Designing a minibinder against a bacterial purine nucleoside permease

The target was a bacterial purine nucleoside permease: MSVLSDKVDAPPPQPPHRLLGRKGKRLARAVAVGALLAAGVGASTQPGAQLAPESHARKVKVLIISMFAPEAQPWIDKLGLTQDVPVPGLSIDYPNVHCNASDVCQLTTGMGKANAASSVSALIYSGKFDLQRTYFLVAGIAGIDPSQGTLGSAAWARFLVDSDIAWEIDAREVPASWPNGFIGINTQGPGQKPPLDYKTEVFRVNEALLQKALALSKGAVLDDNATARAYRANYPSAPANQPPSVVQCDTAAGNTYWHGAKLGEREAAWVKLLTDGQGTYCTTQQEDNATFEALTRGAKAGLLDLQRVAVLRTASNFDRPYPGQTPYDSLVNSNSGGFVPSLNNLYLAGGPLVNEIVTRWSVWKHGVPSP

The starting binder was: SSDPLQRLLEELQELSAKNPKYKGMFSFQFFIMFDRFYVEYQRKKKKKGDDDDDVEDMVEAFLKFYEKR

Here is the predicted structure of the unmutated complex.
């Protein structure tokens, strides 16, 4: 088999792309059109460069971040968010950002970490929004620890803790002294804090904004109903068997929808461990660390202010059964009555902060006001 | 509640509480199923240009959707 004659004597690779006469004009026109389209992408792709909003980008005072349609609709309806802005890269189920004339916008990401990170990132880099002064309200439903709250309770997070980034051995295959098989990456066992090398395991909300959110919502009359009252009465202790309230406590994010007292105790220990005892687990949800990471990247790119993020979760359900109820029945068969109140309470607890920011924008545009 | 979504959810919750046929309808499976239904219902309503939210029609439409699973 001879390879010498084909390689050495091969004709020149191709005739050069020469611009010849009138055919060259047609080729030049196609290239010019392509270059104009490429120029529209801007400098956002340059290494190390800070980004800036495009000159026609819509200003946003508050962006409300919802994860599915029931969380979104009350904001759309009550705030009159009738101005639809299509954004490439959003979910096919939620392809538009919804805005009003007061510069309040709402995004629905889809459920789970992948959807949340993808849609928030698409919004940030779309070139359609000026987010430099924007306040972000993450407002979704969650499961709640009955020792920390009840159906319809509104929890403002200080800490967001990822519960997926761990090593796991089946609990049936670990030493009998271990409470479960969930340990920190690069650790030797339970109770050892991991080095947090993924850089998304723990986030902390701006304390000043958190305190404003708590103060503005503490007087809210939260929604409740007879089904929720009857269901929570099966729990033996406060706060679970009491009416919903606004609380400060912290949130765990995981794609896996877990349920039960043993897994809830695991989550409480995990949040405490990763926050050096400063965080108190109360809510479980599937998105917030991914949303916050997308916002962190936008902030590092110069496109938004990470000090302007608040995280609200309202309880649609408990994270565990009441005494005598199986985890299966709690998860699969129960109607707690918490779903409707939790949706209403996003607006009832979160709305005061949104209204405050908008009506006092001359102050809030400069940053979170003093107490 | 005057909010059509709120009234729809309240009606479905009441139905789940009263009718054994719909026991467990407000479990975790409901959240995913309701989201799927609601997105499609609103998309079809928007295409027709219909601003009117008849909660009774929405309940009937959801129950047909739910019963097909």

Every structure and binding outcome here was predicted by computation, and none was measured.

The first mutant made two swaps in the starting design, F28V and D35I. The binder's F28, in a loop, had rested against target Y257. Its D35, in helix 2, had touched target F68 and P70 and hydrogen-bonded to Y94 and the backbone of A69. Predicted binding was far worse than that of the starting design, which remained the baseline. The mutant could not be placed reliably on the target. Isoleucine cannot supply aspartate's side-chain hydrogen bonds, a plausible cause, although losing the ring at position 28 may also have mattered.

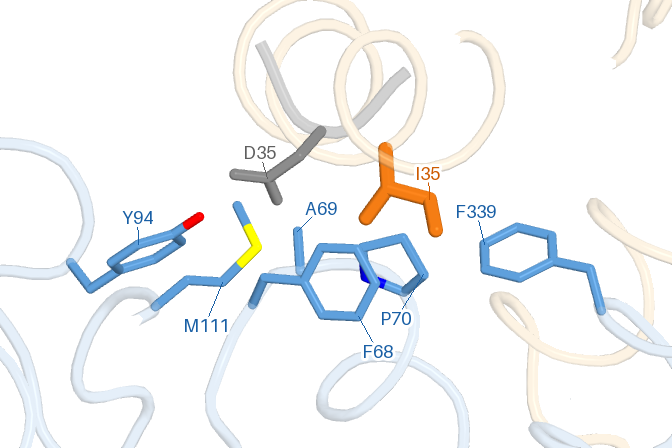
D35I, laid onto the starting design's pose near target F68, A69, P70 and Y94, with the old side chain gray, the new one orange and target residues blue. Throughout, dashed lines are the polar contacts of just the one model drawn; only those that persist from model to model count as bonds in the text.

The next mutant combined I32L and Y38T in helix 2. I32 had grazed target M111, and Y38 had lain against target Q73. With these swaps, predicted binding declined, and both were dropped. No dependable bound arrangement emerged. Threonine may have been too short to reach Q73, and its branched side chain suits a helix poorly, but its effect could not be separated from that of I32L.

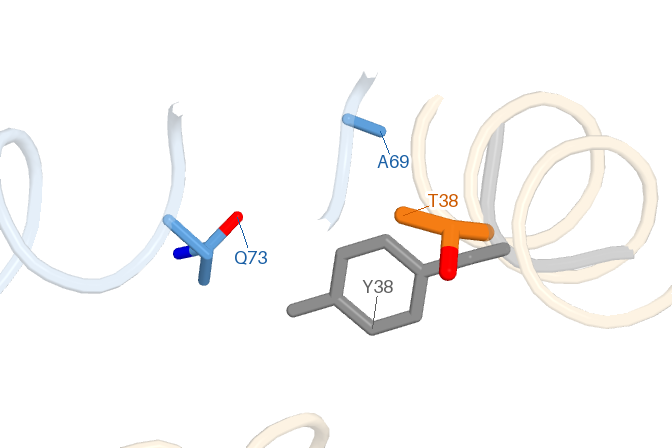
Y38T beside target A69 and Q73.

F31P and K48A also fell in helix 2. F31 had contacted target S316 and F339, while K48 had no lasting contact. The pair was classed as enhancing predicted affinity and became the baseline. P31 sat against target F68 and F339, and A48 stayed out of the interface. Binder Q13, S27 and F28 gained contacts with target G337, N333 and H259, respectively, while binder K46 lost its salt bridge to target D84. Proline is often tolerated near the start of a helix, and its compact ring may have fitted the target's aromatic rings well, though neither swap was tested alone.

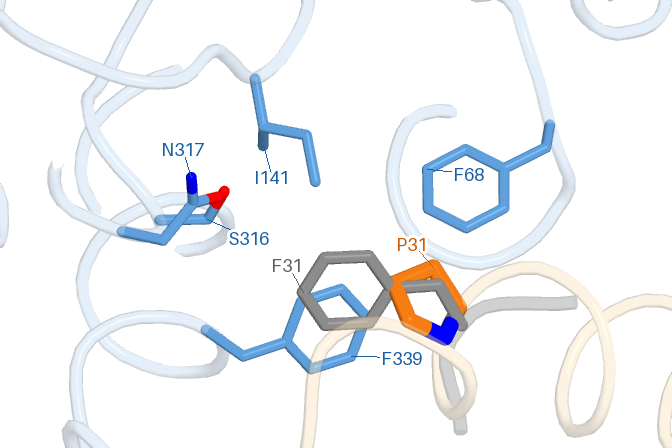
F31P among target F68, S316 and F339.

S16H and S27L came next. S16, in helix 1, had brushed target N335. S27, in the loop, had touched target V332 and N333 and hydrogen-bonded to the V332 backbone. Modelled binding was far worse than the baseline's, so neither swap was kept. H16 formed a hydrogen bond to target N335, and L27 met target N333 and S334 but lacked the backbone bond. Among other shifts, binder Q13 lost its backbone hydrogen bond with target N335, and binder F26 left target F339. The bulkier residues may have disturbed the close fit along this target loop.

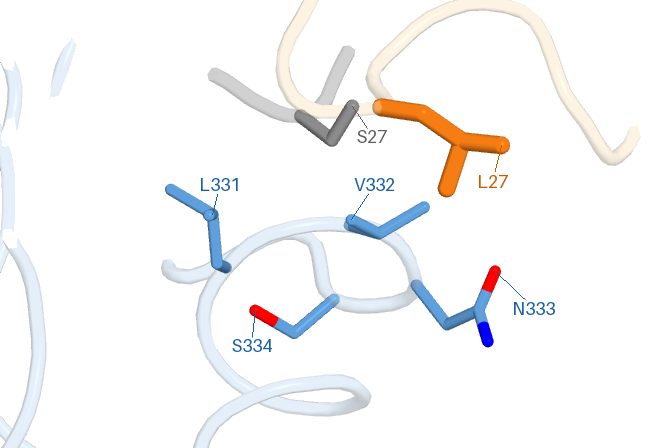
S27L alongside target L331, V332, N333 and S334.

The single swap L5F changed a helix 1 leucine that touched target Q73. When it was introduced, predicted binding improved, and it joined the baseline. F5 spread across target P70, Q73 and P74, and binder D35 regained contact with P70, although binder L9 and Q13 gave up some contacts. The broad, flat ring probably covered this proline-containing stretch of target helix better than leucine had.

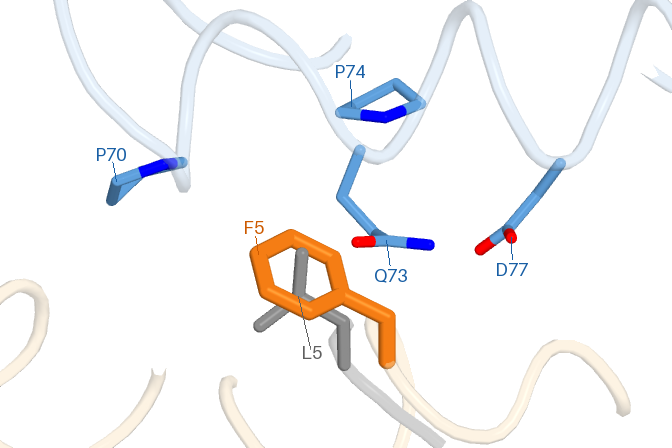
L5F near target P70, Q73, P74 and D77.

Another mutant paired F5K with V39M. F5 had covered target P70, Q73 and P74, and V39, in helix 2, had leaned on target D93 and Y94. The predictions classed the pair as strongly affinity-reducing, and the baseline stood. The model found no convincing placement for the binder. A flexible, charged lysine was probably a poor substitute for a ring against prolines, though the longer methionine may have contributed.

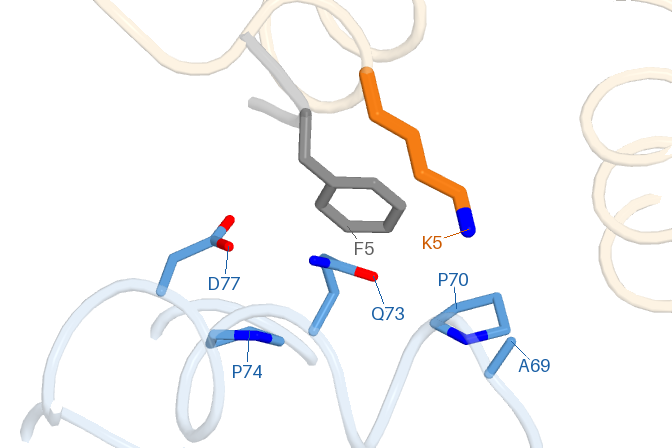
F5K near target P70, Q73 and P74.

Y38W enlarged the helix 2 tyrosine that both touched and hydrogen-bonded to target Q73. Computed binding was on par with the baseline's, and tyrosine was retained. W38 preserved both interactions, and binder Q6 picked up contact with target N344. In this setting, either aromatic side chain with a hydrogen-bond donor seemed to serve.

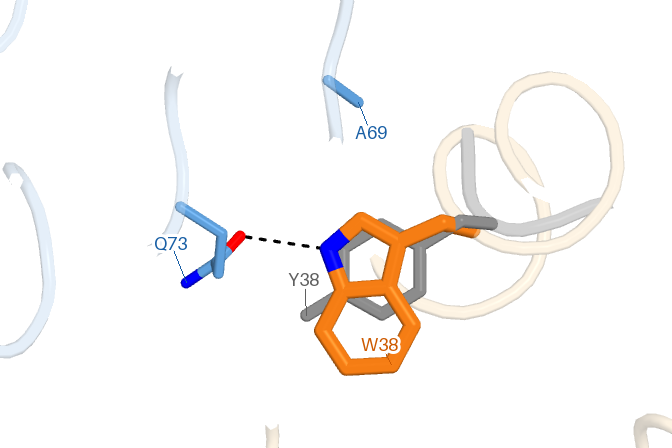
Y38W beside target A69 and Q73.

F26I replaced a loop phenylalanine that lay against target N335 and V340. With this swap, predicted binding declined, so F26 stayed. I26 reached only N335, and binder R36 lost its salt bridge to target D93. The smaller side chain was apparently unable to extend to the hydrophobic V340.

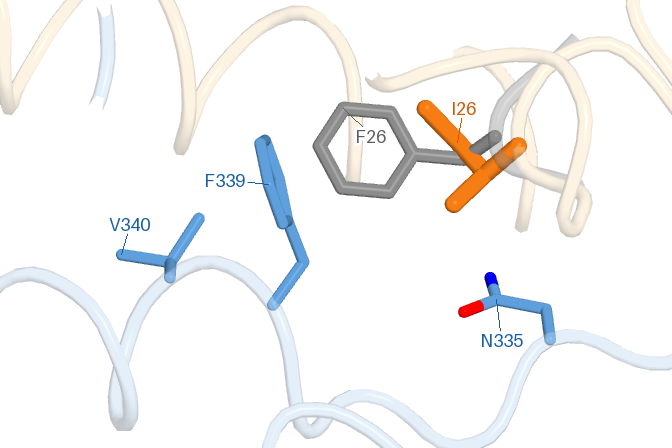
F26I near target N335, F339 and V340.

Q6I and A17D both altered helix 1. Q6 had only skimmed target K78 and N344, and A17 had no persistent partner. This mutant was predicted to be affinity-enhancing and became the baseline. I6 settled against target N344, and D17 hydrogen-bonded to target T227 and N335. Binder D3 also gained contact with target D77 and K78, while binder E10 came near the like-charged target D223. Closer packing at position 6, the new polar anchor at 17, or both could have explained the gain.

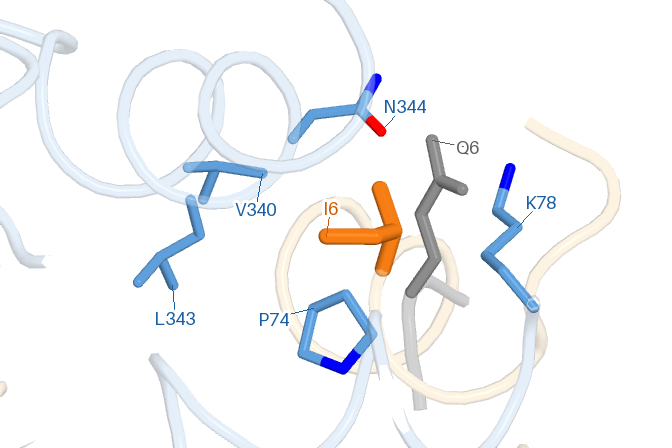
Q6I among target K78, V340, L343 and N344.

F5L was then combined with D52S. F5 had lain across target P70, Q73 and P74, whereas D52, in a binder loop, had no regular contact. Predicted binding was worse than the baseline's, and the mutant was set aside. L5 still touched the same residues, and S52 gained no partner. Binder L9 moved from target V340 to F339, binder D3 left target K78, and binder R43 lost its salt bridge to target D93. Leucine may have covered the same surface less fully.

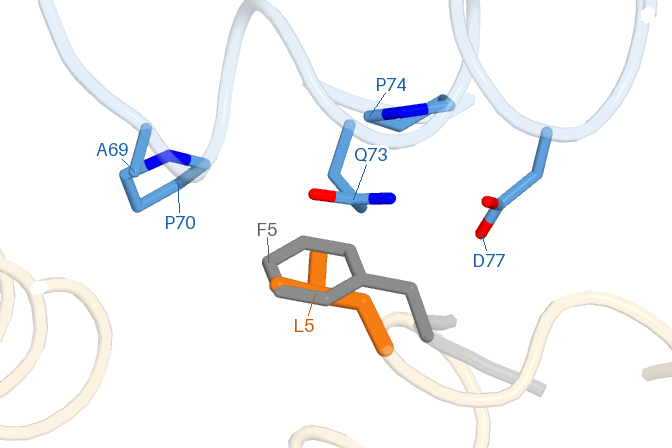
F5L near target P70, Q73 and P74.

The following mutant joined F5L to V59T, changing the same ring on target P70, Q73 and P74 and a helix 3 valine outside the interface. When these swaps were introduced, modelled binding declined, and neither was carried forward. L5 no longer reached P74, T59 stayed clear of the target, and binder L9 again met target F339. The shared leucine was the likelier cause, although a more polar residue at 59 could have affected the binder's fold.

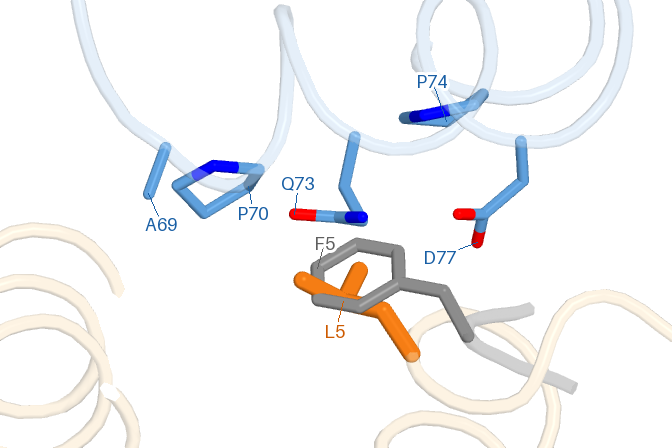
F5L with target A69, P70, Q73 and P74.

F5L was also made alone, removing only the ring that spanned target P70, Q73 and P74. It was classed as reducing predicted affinity, and F5 remained. L5 held P70 and Q73 but missed P74, while binder L9 gained target F339. This swap was thus enough by itself to cause a predicted loss. Since leucine had kept P74 in the D52S mutant and still fared worse, the ring's overall size and shape probably mattered more than any single contact.

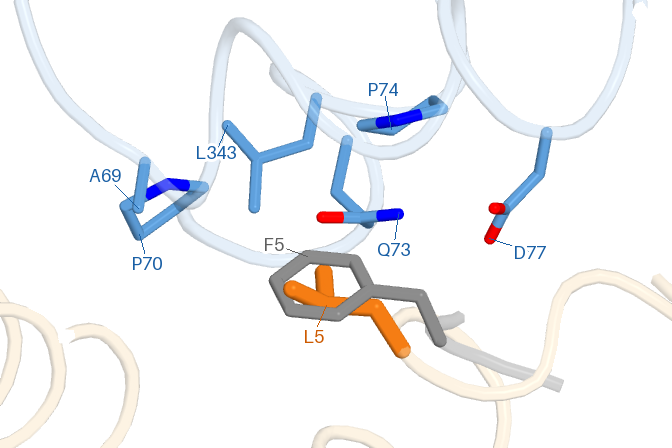
F5L with target P70, Q73, P74 and L343.

K23A and I32V changed a loop lysine with no stable target contact and the helix 2 isoleucine resting on target M111. Expected binding was about level with that of the baseline, which was kept. A23 found no partner, and V32 still touched M111, suggesting that a slightly smaller hydrophobic residue sufficed there.

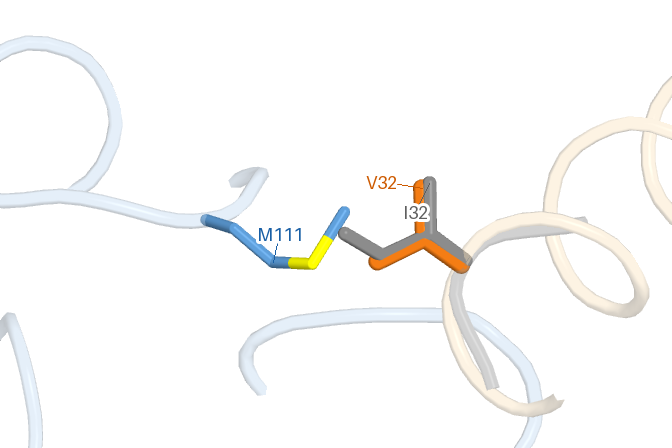
I32V beside target M111.

F5L and Y38W were then made together. Both original rings had touched target Q73, with Y38 hydrogen-bonding to it and F5 also covering target P70 and P74. With both swaps in place, predicted binding declined sharply, and the baseline was unchanged. L5 lost P74, while W38 kept its Q73 interactions and added target A69. Binder L9 gained target F339, and binder F26 lost target V340. The drop exceeded that of F5L alone, so tryptophan, neutral in an earlier baseline, seemed to carry a cost here. The contacts did not clearly show why.

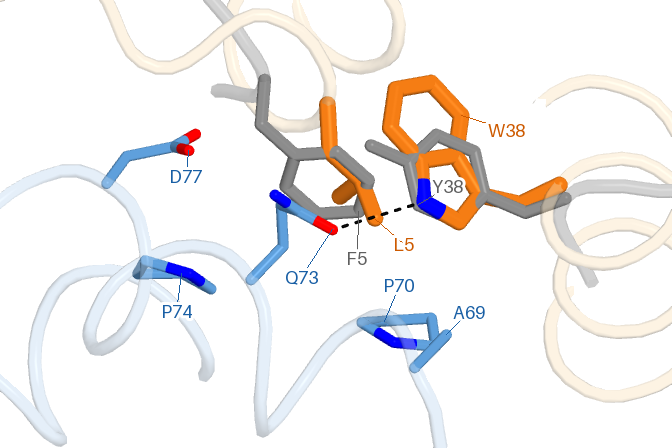
F5L and Y38W near target A69, P70, Q73 and P74.

S1Y and F5V changed the binder's N-terminal serine, which had no settled contact, and the ring over target P70, Q73 and P74. The pair was computed to be strongly affinity-reducing and was discarded. Y1 only grazed target K78, V5 touched just Q73, and the salt bridge from binder R43 to target D93 disappeared. Valine was probably too short to cover the prolines, consistent with the leucine results, though S1Y was not tested separately.

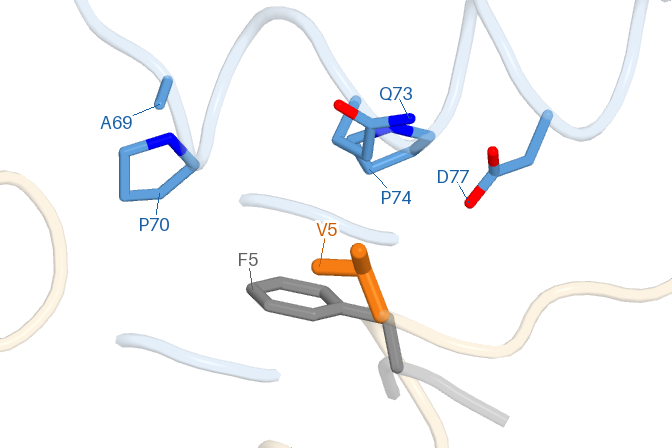
F5V near target P70, Q73 and P74.

The best design carried L5F, Q6I, A17D, F31P and K48A. Its interface was modelled with confidence, and it was predicted to bind far better than the starting design. Its sequence was: SSDPFIRLLEELQELSDKNPKYKGMFSFQFPIMFDRFYVEYQRKKKKAGDDDDDVEDMVEAFLKFYEKR

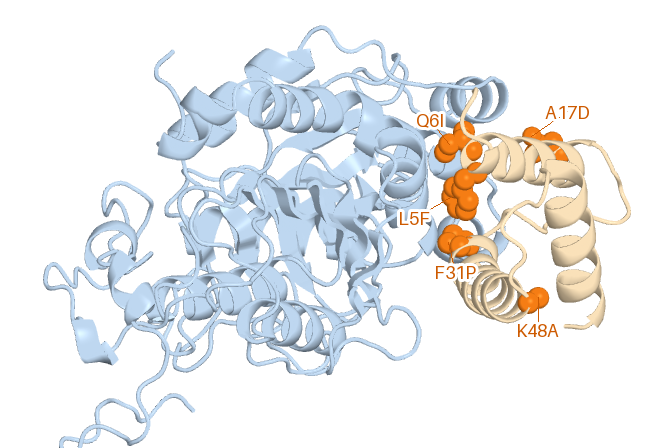
The final complex, with the target pale blue, the binder pale orange and the side chains that differ from the start as orange spheres.

The predictions most clearly favored phenylalanine at binder position 5, over target P70, Q73 and P74, and at position 26, against target N335 and V340. They also favored proline at 31 against target F68 and F339, isoleucine at 6 against target N344, and aspartate at 17 bonding to target T227 and N335, though each arrived in a paired swap. Along helix 2, the preferred design kept a hydrophobic residue at 32 on target M111, D35 bonding to target A69 and Y94, V39 on target D93 and Y94, a hydrogen-bonding aromatic at 38 on target Q73, and R43 paired with target D93. Tyrosine was the safer choice at 38.

The predictions argued against smaller aliphatic residues at binder positions 5 and 26. Less directly, through paired swaps, they disfavored lysine at 5, threonine at 38, and hydrophobic replacements for S27 and D35, whose side chains had hydrogen-bonded to the target's backbone.